# Mutating a nanobody against a Hahella HIT domain-containing protein

The target was a HIT domain-containing protein from Hahella, possibly a single domain of it: MPDCLFCLIAKDHEPSSCVFEDADCKVFLDIYPVSKGHMLIIPKNHYVTYDELSDRLRESLSKVTHLMCKAVMASDLAPLGYNIQVNNGTAANQHVPHLHIHVIPRYRGDVIKVMTHFLLQAPGIFIGKRSHKSLSPVVDIIRSAISDLENQPTISTG

The starting nanobody, numbered sequentially rather than by an antibody scheme, was: QVQLVESGGGLVQAGGSLRLACIASGRTDSILAMAWFRQAPGKEREFVAAIKLSNGKTYYGESVKGRFTISRDNAKNTVYLQMNRLKPEDTAVYFCAAMVQRVGPYTRPEQYSFWGQGTQVTVSS

Backbone model:
Amino acid sequence: MPDCLFCLIAKDHEPSSCVFEDADCKVFLDIYPVSKGHMLIIPKNHYVTYDELSDRLRESLSKVTHLMCKAVMASDLAPLGYNIQVNNGTAANQHVPHLHIHVIPRYRGDVIKVMTHFLLQAPGIFIGKRSHKSLSPVVDIIRSAISDLENQPTISTG
Amino acid sequence: QVQLVESGGGLVQAGGSLRLACIASGRTDSILAMAWFRQAPGKEREFVAAIKLSNGKTYYGESVKGRFTISRDNAKNTVYLQMNRLKPEDTAVYFCAAMVQRVGPYTRPEQYSFWGQGTQVTVSS
Repeated sequence: MPDCLFCLIAKDHEPSSCVFEDADCKVFLDIYPVSKGHMLIIPKNHYVTYDELSDRLRESLSKVTHLMCKAVMASDLAPLGYNIQVNNGTAANQHVPHLHIHVIPRYRGDVIKVMTHFLLQAPGIFIGKRSHKSLSPVVDIIRSAISDLENQPTISTG
Repeated sequence: QVQLVESGGGLVQAGGSLRLACIASGRTDSILAMAWFRQAPGKEREFVAAIKLSNGKTYYGESVKGRFTISRDNAKNTVYLQMNRLKPEDTAVYFCAAMVQRVGPYTRPEQYSFWGQGTQVTVSS
């Protein structure tokens, strides 16, 4: 879709704070983060909802989501946990009609801030748009954790 | 898998030019970026240039900036390195590399999963 923001990000026609990319998927930081390290995982091809995914792409996205969750938990961000959230359809607060999986790291004392974001669905109500520069240290932290995990040969099945 | 074959190396006088080519085959739809690295005897592998295939953005090592140009022909799955104003210090084996997964900077050899055999470039004074 030529006017889809996430298609433009996938094709590098729109800038993003990218932490991971392969042939099928791109992972970047949300510019209106609910929490530090809030990631969006997208298919590069245009799919609107999770139920539209082919089996192959669903498996690819699942592997990338799993890797991002392992990375953020192993990172110097030191979250206490995370949420995985997928909004499918406008009734479920999908504001960009391109499938995106949220990984939202959780920290001590964040309940009110996180709850407000989920209930109000008002990006930036507590945190304004984050610049590329302000996100760069978080990108570096997550990338370092991903690289460390991929250099550990015990992660393969076998 | 991805296979890379370099060509265009050889002997050239200082101040001269060479054009290297790298042809990719196999799972070329998985390639995010292609790059050139070089290695002189007794030295570590040095980043030369990279090009992102989705948008054509280019990256250059400091020692070659302004003298070398990386370009692509996506229809032929080929990347070129035009090397102008060559110096004896450019003498090295030049390797083509392909990135299928990006986690870090384009300048780091660890980011590249597939490598060619290399082509020798020798610049005589």

All structures and binding outcomes here were estimated computationally, and none was measured.

## 1. Position 32

The first variant changed L to T at position 32, in CDR1, and was predicted to reduce binding. L32 had rested against target E21 and D22, whereas the variant could not be placed reliably on the target. Threonine was probably too short and polar to replace that packing.

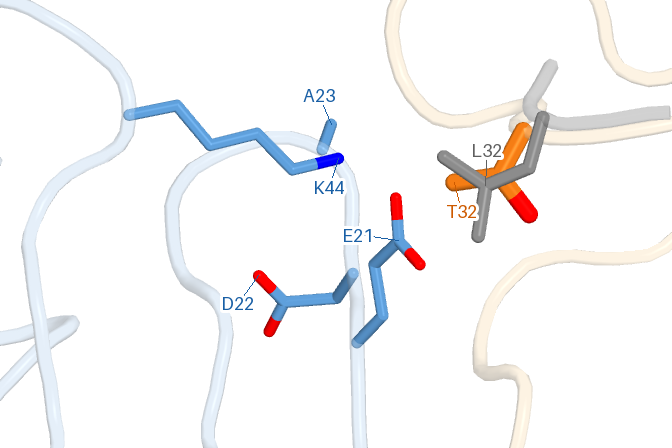
L to T at position 32 near target E21, D22, A23 and K44, with the old side chain gray, the new one orange and target residues blue. Throughout, dashed lines are the polar contacts of just the one model drawn; the text counts only contacts that most of the models share.

## 2. Position 104

Grafting G to Y at position 104, in CDR3, onto the baseline greatly loosened its predicted grip. G104 had only grazed target R143, and no dependable complex emerged with tyrosine. The ring may have lacked room, or the loop may have needed glycine's backbone freedom.

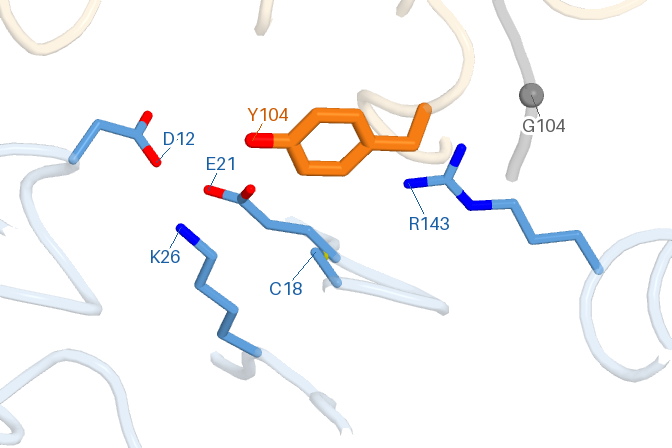
G to Y at position 104, with target D12, C18, E21, K26 and R143.

## 3. Position 100

The variant with V to L at position 100, in CDR3, was expected to bind better, and became the baseline. Valine had brushed target E21, D22 and A23, and leucine brushed only the last two. Elsewhere, binder N55 gained a hydrogen bond to the target's K11 backbone, although binder K52 came near the similarly charged target K44. The benefit was probably indirect, through how the loops sat.

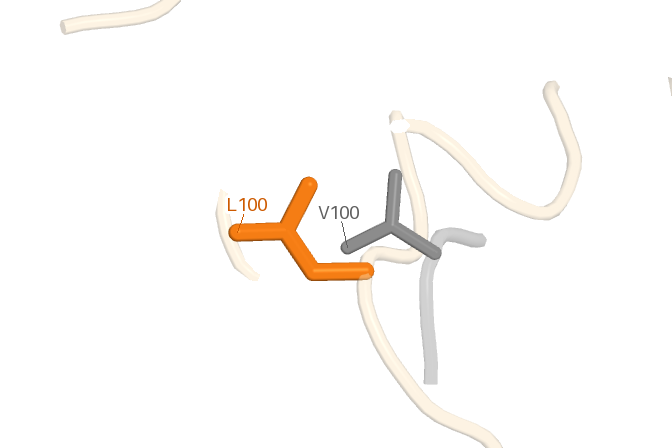
V to L at position 100, with no target residue near enough to draw.

## 4. Position 100

For L to I at position 100, the prediction was weaker binding, so leucine stayed. Isoleucine lightly touched target E21, D22 and A23, as valine had. Binder K52 and S54 engaged target D12 and binder R102 packed against target C18, but binder N55 lost its bond to target K11. Isoleucine and valine both branch next to the backbone, a shape that may have suited this loop less well.

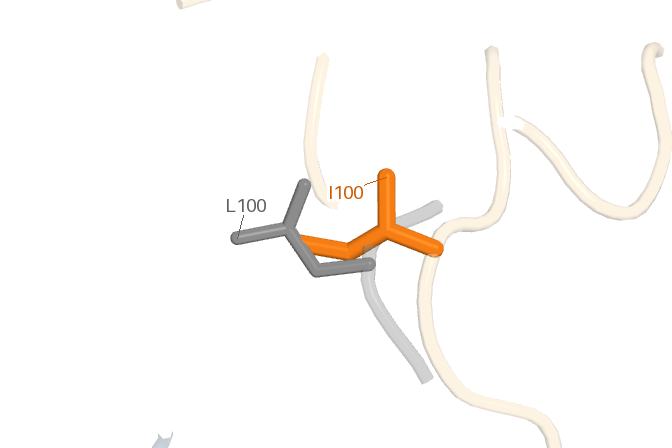
L to I at position 100, with no target residue in drawing range.

## 5. Position 101

Introducing Q to Y at position 101, in CDR3, improved the predicted grip, and the mutation was carried forward. Glutamine had packed against target F20 and D22 and hydrogen-bonded to target E150. Tyrosine kept all of this and also packed against E150. Its broad ring plausibly covered more of the surface between the target's strand and helix.

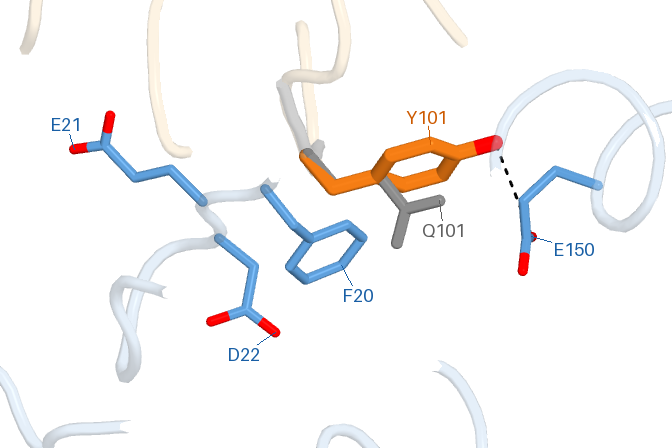
Q to Y at position 101, with target F20, E21, D22 and E150.

## 6. Position 101

The variant with Y to K at position 101 was expected to be far less able to bind, and was dropped. Tyrosine's contacts with target F20, D22 and E150 gave way to an uncertain binding arrangement. Although lysine might seem suited to two acidic neighbors, its flexible chain apparently could not replace the ring's packing.

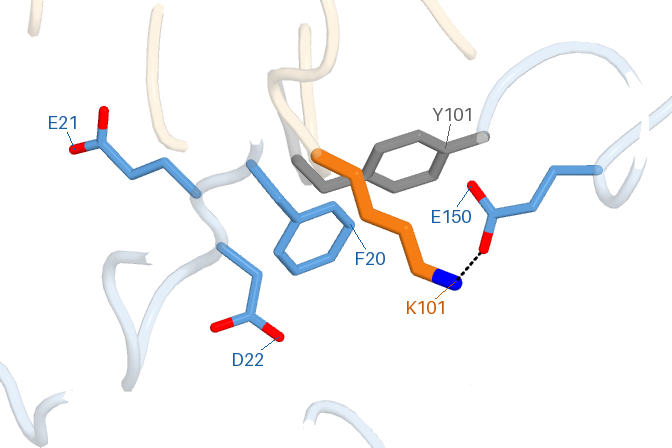
Y to K at position 101, with target F20, E21, D22 and E150.

## 7. Positions 30 and 110

Next came S to R at position 30, in CDR1, with E to S at position 110, in CDR3. Predicted binding hardly moved, and neither was kept. S30 had skimmed target A23, while arginine formed salt bridges with target D22 and D24 but approached the positive target R56. Attraction and repulsion may have canceled. Position 110 made no lasting contact with either side chain.

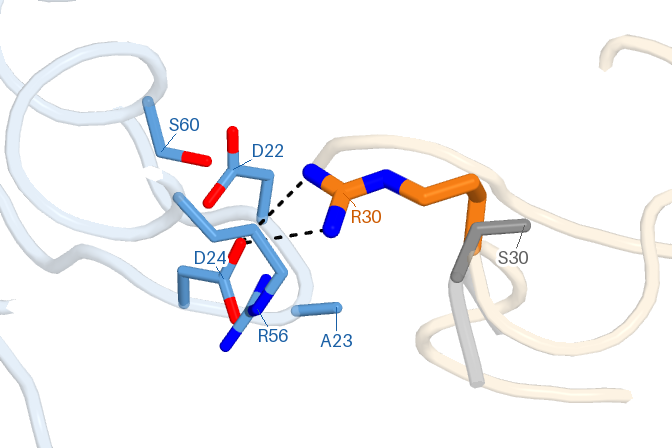
S to R at position 30, with target D22, A23, D24, R56 and S60.

## 8. Positions 31 and 101

Adding I to P at position 31, in CDR1, and Y to F at position 101 sharply loosened the modelled grip, so the baseline stood. Proline lost isoleucine's light touch on target A23. Phenylalanine preserved the packing on target F20, D22 and E150 but could not hydrogen-bond to E150, and binder V103 gained packing on F20. Either a distorted CDR1 or the missing hydroxyl could have been responsible.

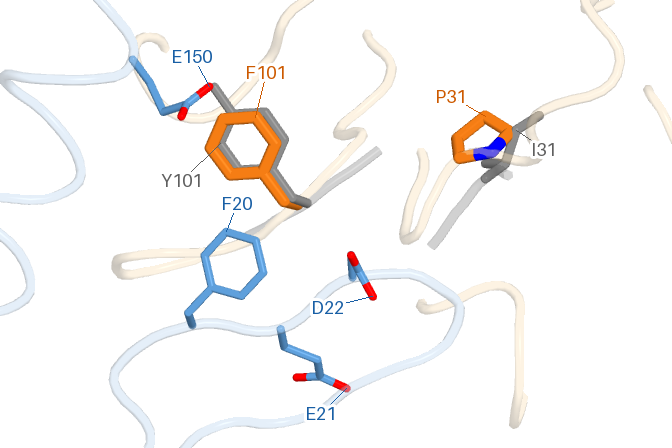
Y to F at position 101 and I to P at position 31, with target F20, E21, D22 and E150.

## 9. Position 30

The variant with S to R at position 30 alone was expected to bind about as well as the baseline, and was not adopted. Arginine replaced the faint contact with target A23 by a salt bridge to target D24, again near target R56. A new charge pair thus brought no evident benefit.

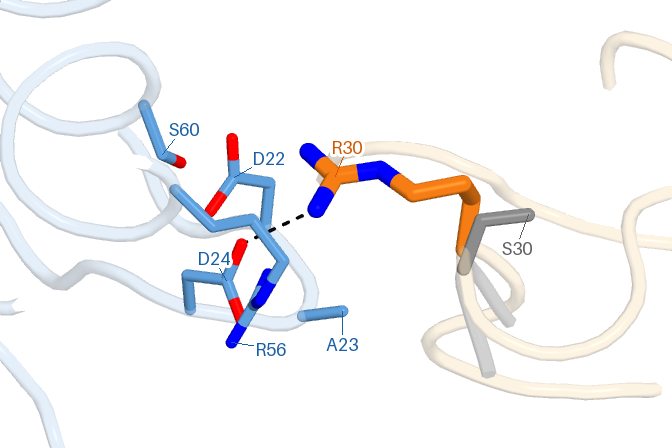
S to R at position 30, with target D22, A23, D24, R56 and S60.

## 10. Position 101

For Y to V at position 101, the predicted result was reduced binding, and tyrosine remained. Valine still packed on target F20 but was apparently too short to reach D22 and E150. Binder N55 also lost its hydrogen bonds to target K11 and D12. New contacts from binder S54 to D12 and binder V103 to F20 did not seem to compensate.

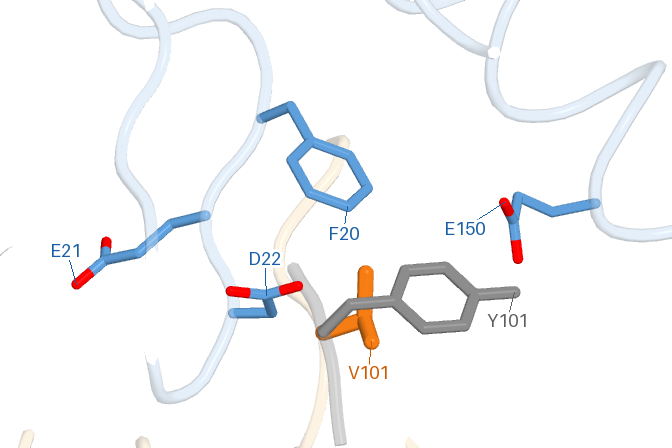
Y to V at position 101, with target F20, E21, D22 and E150.

## 11. Position 103

Placing V to Q at position 103, in CDR3, on the baseline greatly weakened its computed hold. Valine had packed against R143 and I146 of a target helix, with its backbone hydrogen-bonded to R143. Glutamine yielded no trustworthy complex and was discarded. A longer, polar side chain probably suited this partly hydrophobic patch poorly.

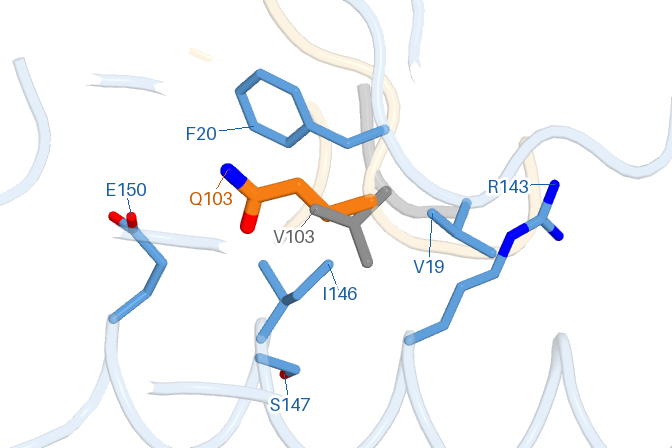
V to Q at position 103, with target V19, F20, R143, I146, S147 and E150.

## 12. Positions 55 and 111

The variant with N to D at position 55, in CDR2, and Q to T at position 111, in CDR3, was expected to bind far worse, and was set aside. N55 had hydrogen-bonded to target D12 and the K11 backbone, while Q111 had no consistent contact. The variant's placement was unreliable. Aspartate cannot donate those bonds and would repel D12, making it the likelier cause, though it was not tested alone.

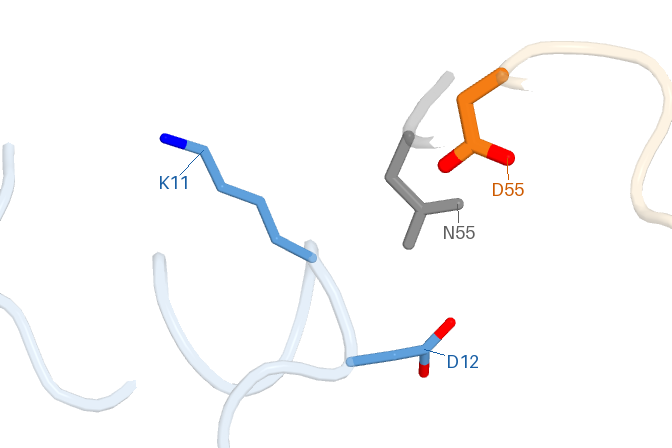
N to D at position 55, with target K11 and D12.

## 13. Positions 102 and 107

For R to T at position 102 with T to D at position 107, both in CDR3, the prediction was enhanced binding, and both entered the baseline. Threonine kept arginine's backbone-to-backbone hydrogen bond with target E21, while losing both the salt bridge to E21 and the unfavorable closeness to target R143. Binder K52 also no longer sat near target K44. Position 107 had no stable contact before or after. Reduced repulsion may have helped, but the two mutations could not be credited separately.

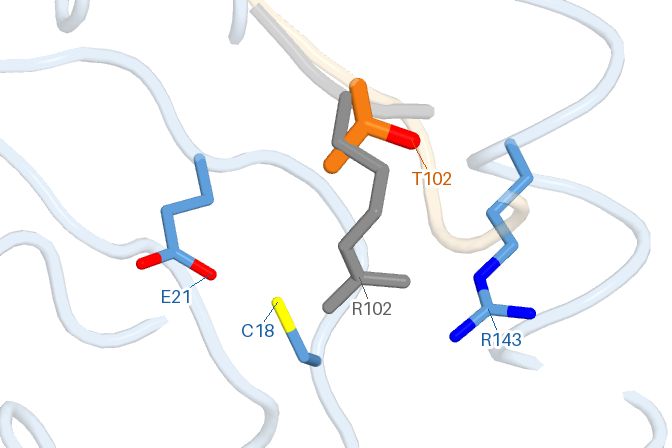
R to T at position 102, with target C18, E21 and R143.

## 14. Positions 100 and 101

Grafting L to W at position 100 and Y to H at position 101 onto the baseline severely loosened its predicted grip, and neither was retained. Tryptophan, like leucine, only brushed target E21, D22 and A23. Histidine matched tyrosine's packing on target F20, D22 and E150, and made a hydrogen bond to E150 that tyrosine no longer showed in this baseline. These contacts did not explain the loss.

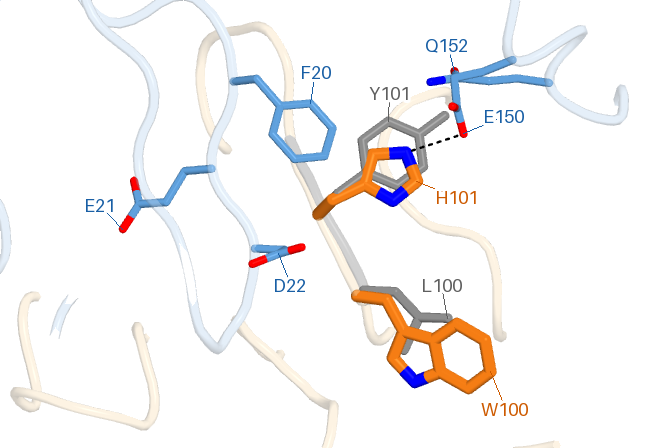
Y to H at position 101 and L to W at position 100, with target F20, E21, D22, E150 and Q152.

## 15. Position 103

The variant with V to Y at position 103 was expected to be less able to bind, so valine stayed. Tyrosine kept the backbone bond to target R143 and the packing on I146. It traded packing on R143 for packing and a hydrogen bond with target S147. Together with the glutamine result, this suggested a preference for a compact, nonpolar side chain.

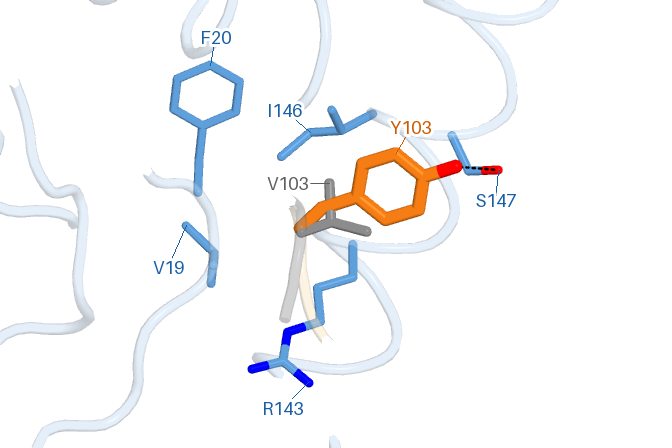
V to Y at position 103, with target V19, F20, R143, I146 and S147.

## 16. Position 30

On the updated baseline, S to R at position 30 made essentially no difference to predicted binding, and serine was kept. Arginine now merely skimmed target A23, as serine did. Its earlier salt bridges did not reappear, suggesting that they had never been firm anchors.

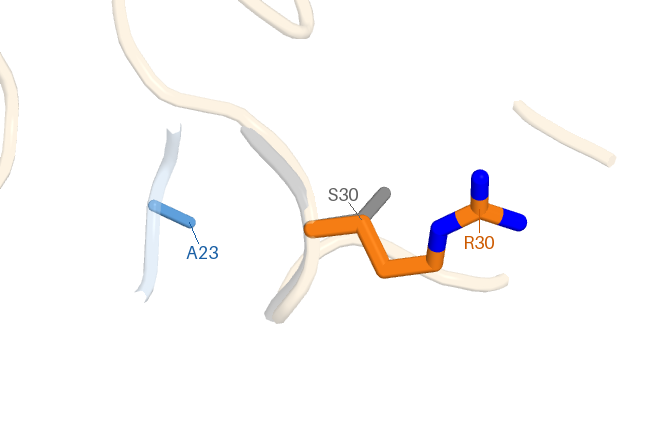
S to R at position 30, with target A23.

## What the predictions favored

The best design was variant 13: QVQLVESGGGLVQAGGSLRLACIASGRTDSILAMAWFRQAPGKEREFVAAIKLSNGKTYYGESVKGRFTISRDNAKNTVYLQMNRLKPEDTAVYFCAAMLYTVGPYDRPEQYSFWGQGTQVTVSS

It carried V to L at position 100, Q to Y at position 101, R to T at position 102 and T to D at position 107. Its interface was modelled with confidence, and it was predicted to bind far better than the starting nanobody.

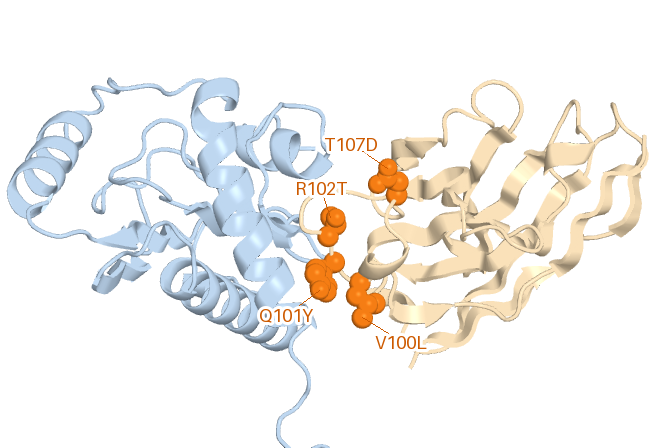
The final complex, with the target pale blue, the binder pale orange and the side chains that differ from the start as orange spheres.

CDR3 carried much of the interface. The predictions favored tyrosine at binder position 101, spanning target F20, D22 and E150, and a compact valine at 103, against target R143 and I146. Between them, position 102 bonded through its backbone to target E21 and did not need a positive charge. Binder Y106 also hydrogen-bonded to E21. Leucine at 100 and glycine at 104 were preferred despite little direct contact.

In the other loops, binder L32 supplied packing against target E21 and D22. Binder K52 formed salt bridges with target D12 and E21 despite the nearby target K26, binder N55 hydrogen-bonded to target D12 and the K11 backbone, and binder K57 packed on D12.

The predictions argued against threonine at binder position 32, isoleucine at 100, lysine or valine at 101, longer polar side chains at 103, bulk at 104 and, less certainly, an acid at 55. Arginine at 30 offered nothing. Overall, they favored well-fitted packing and hydrogen bonds over additional salt bridges.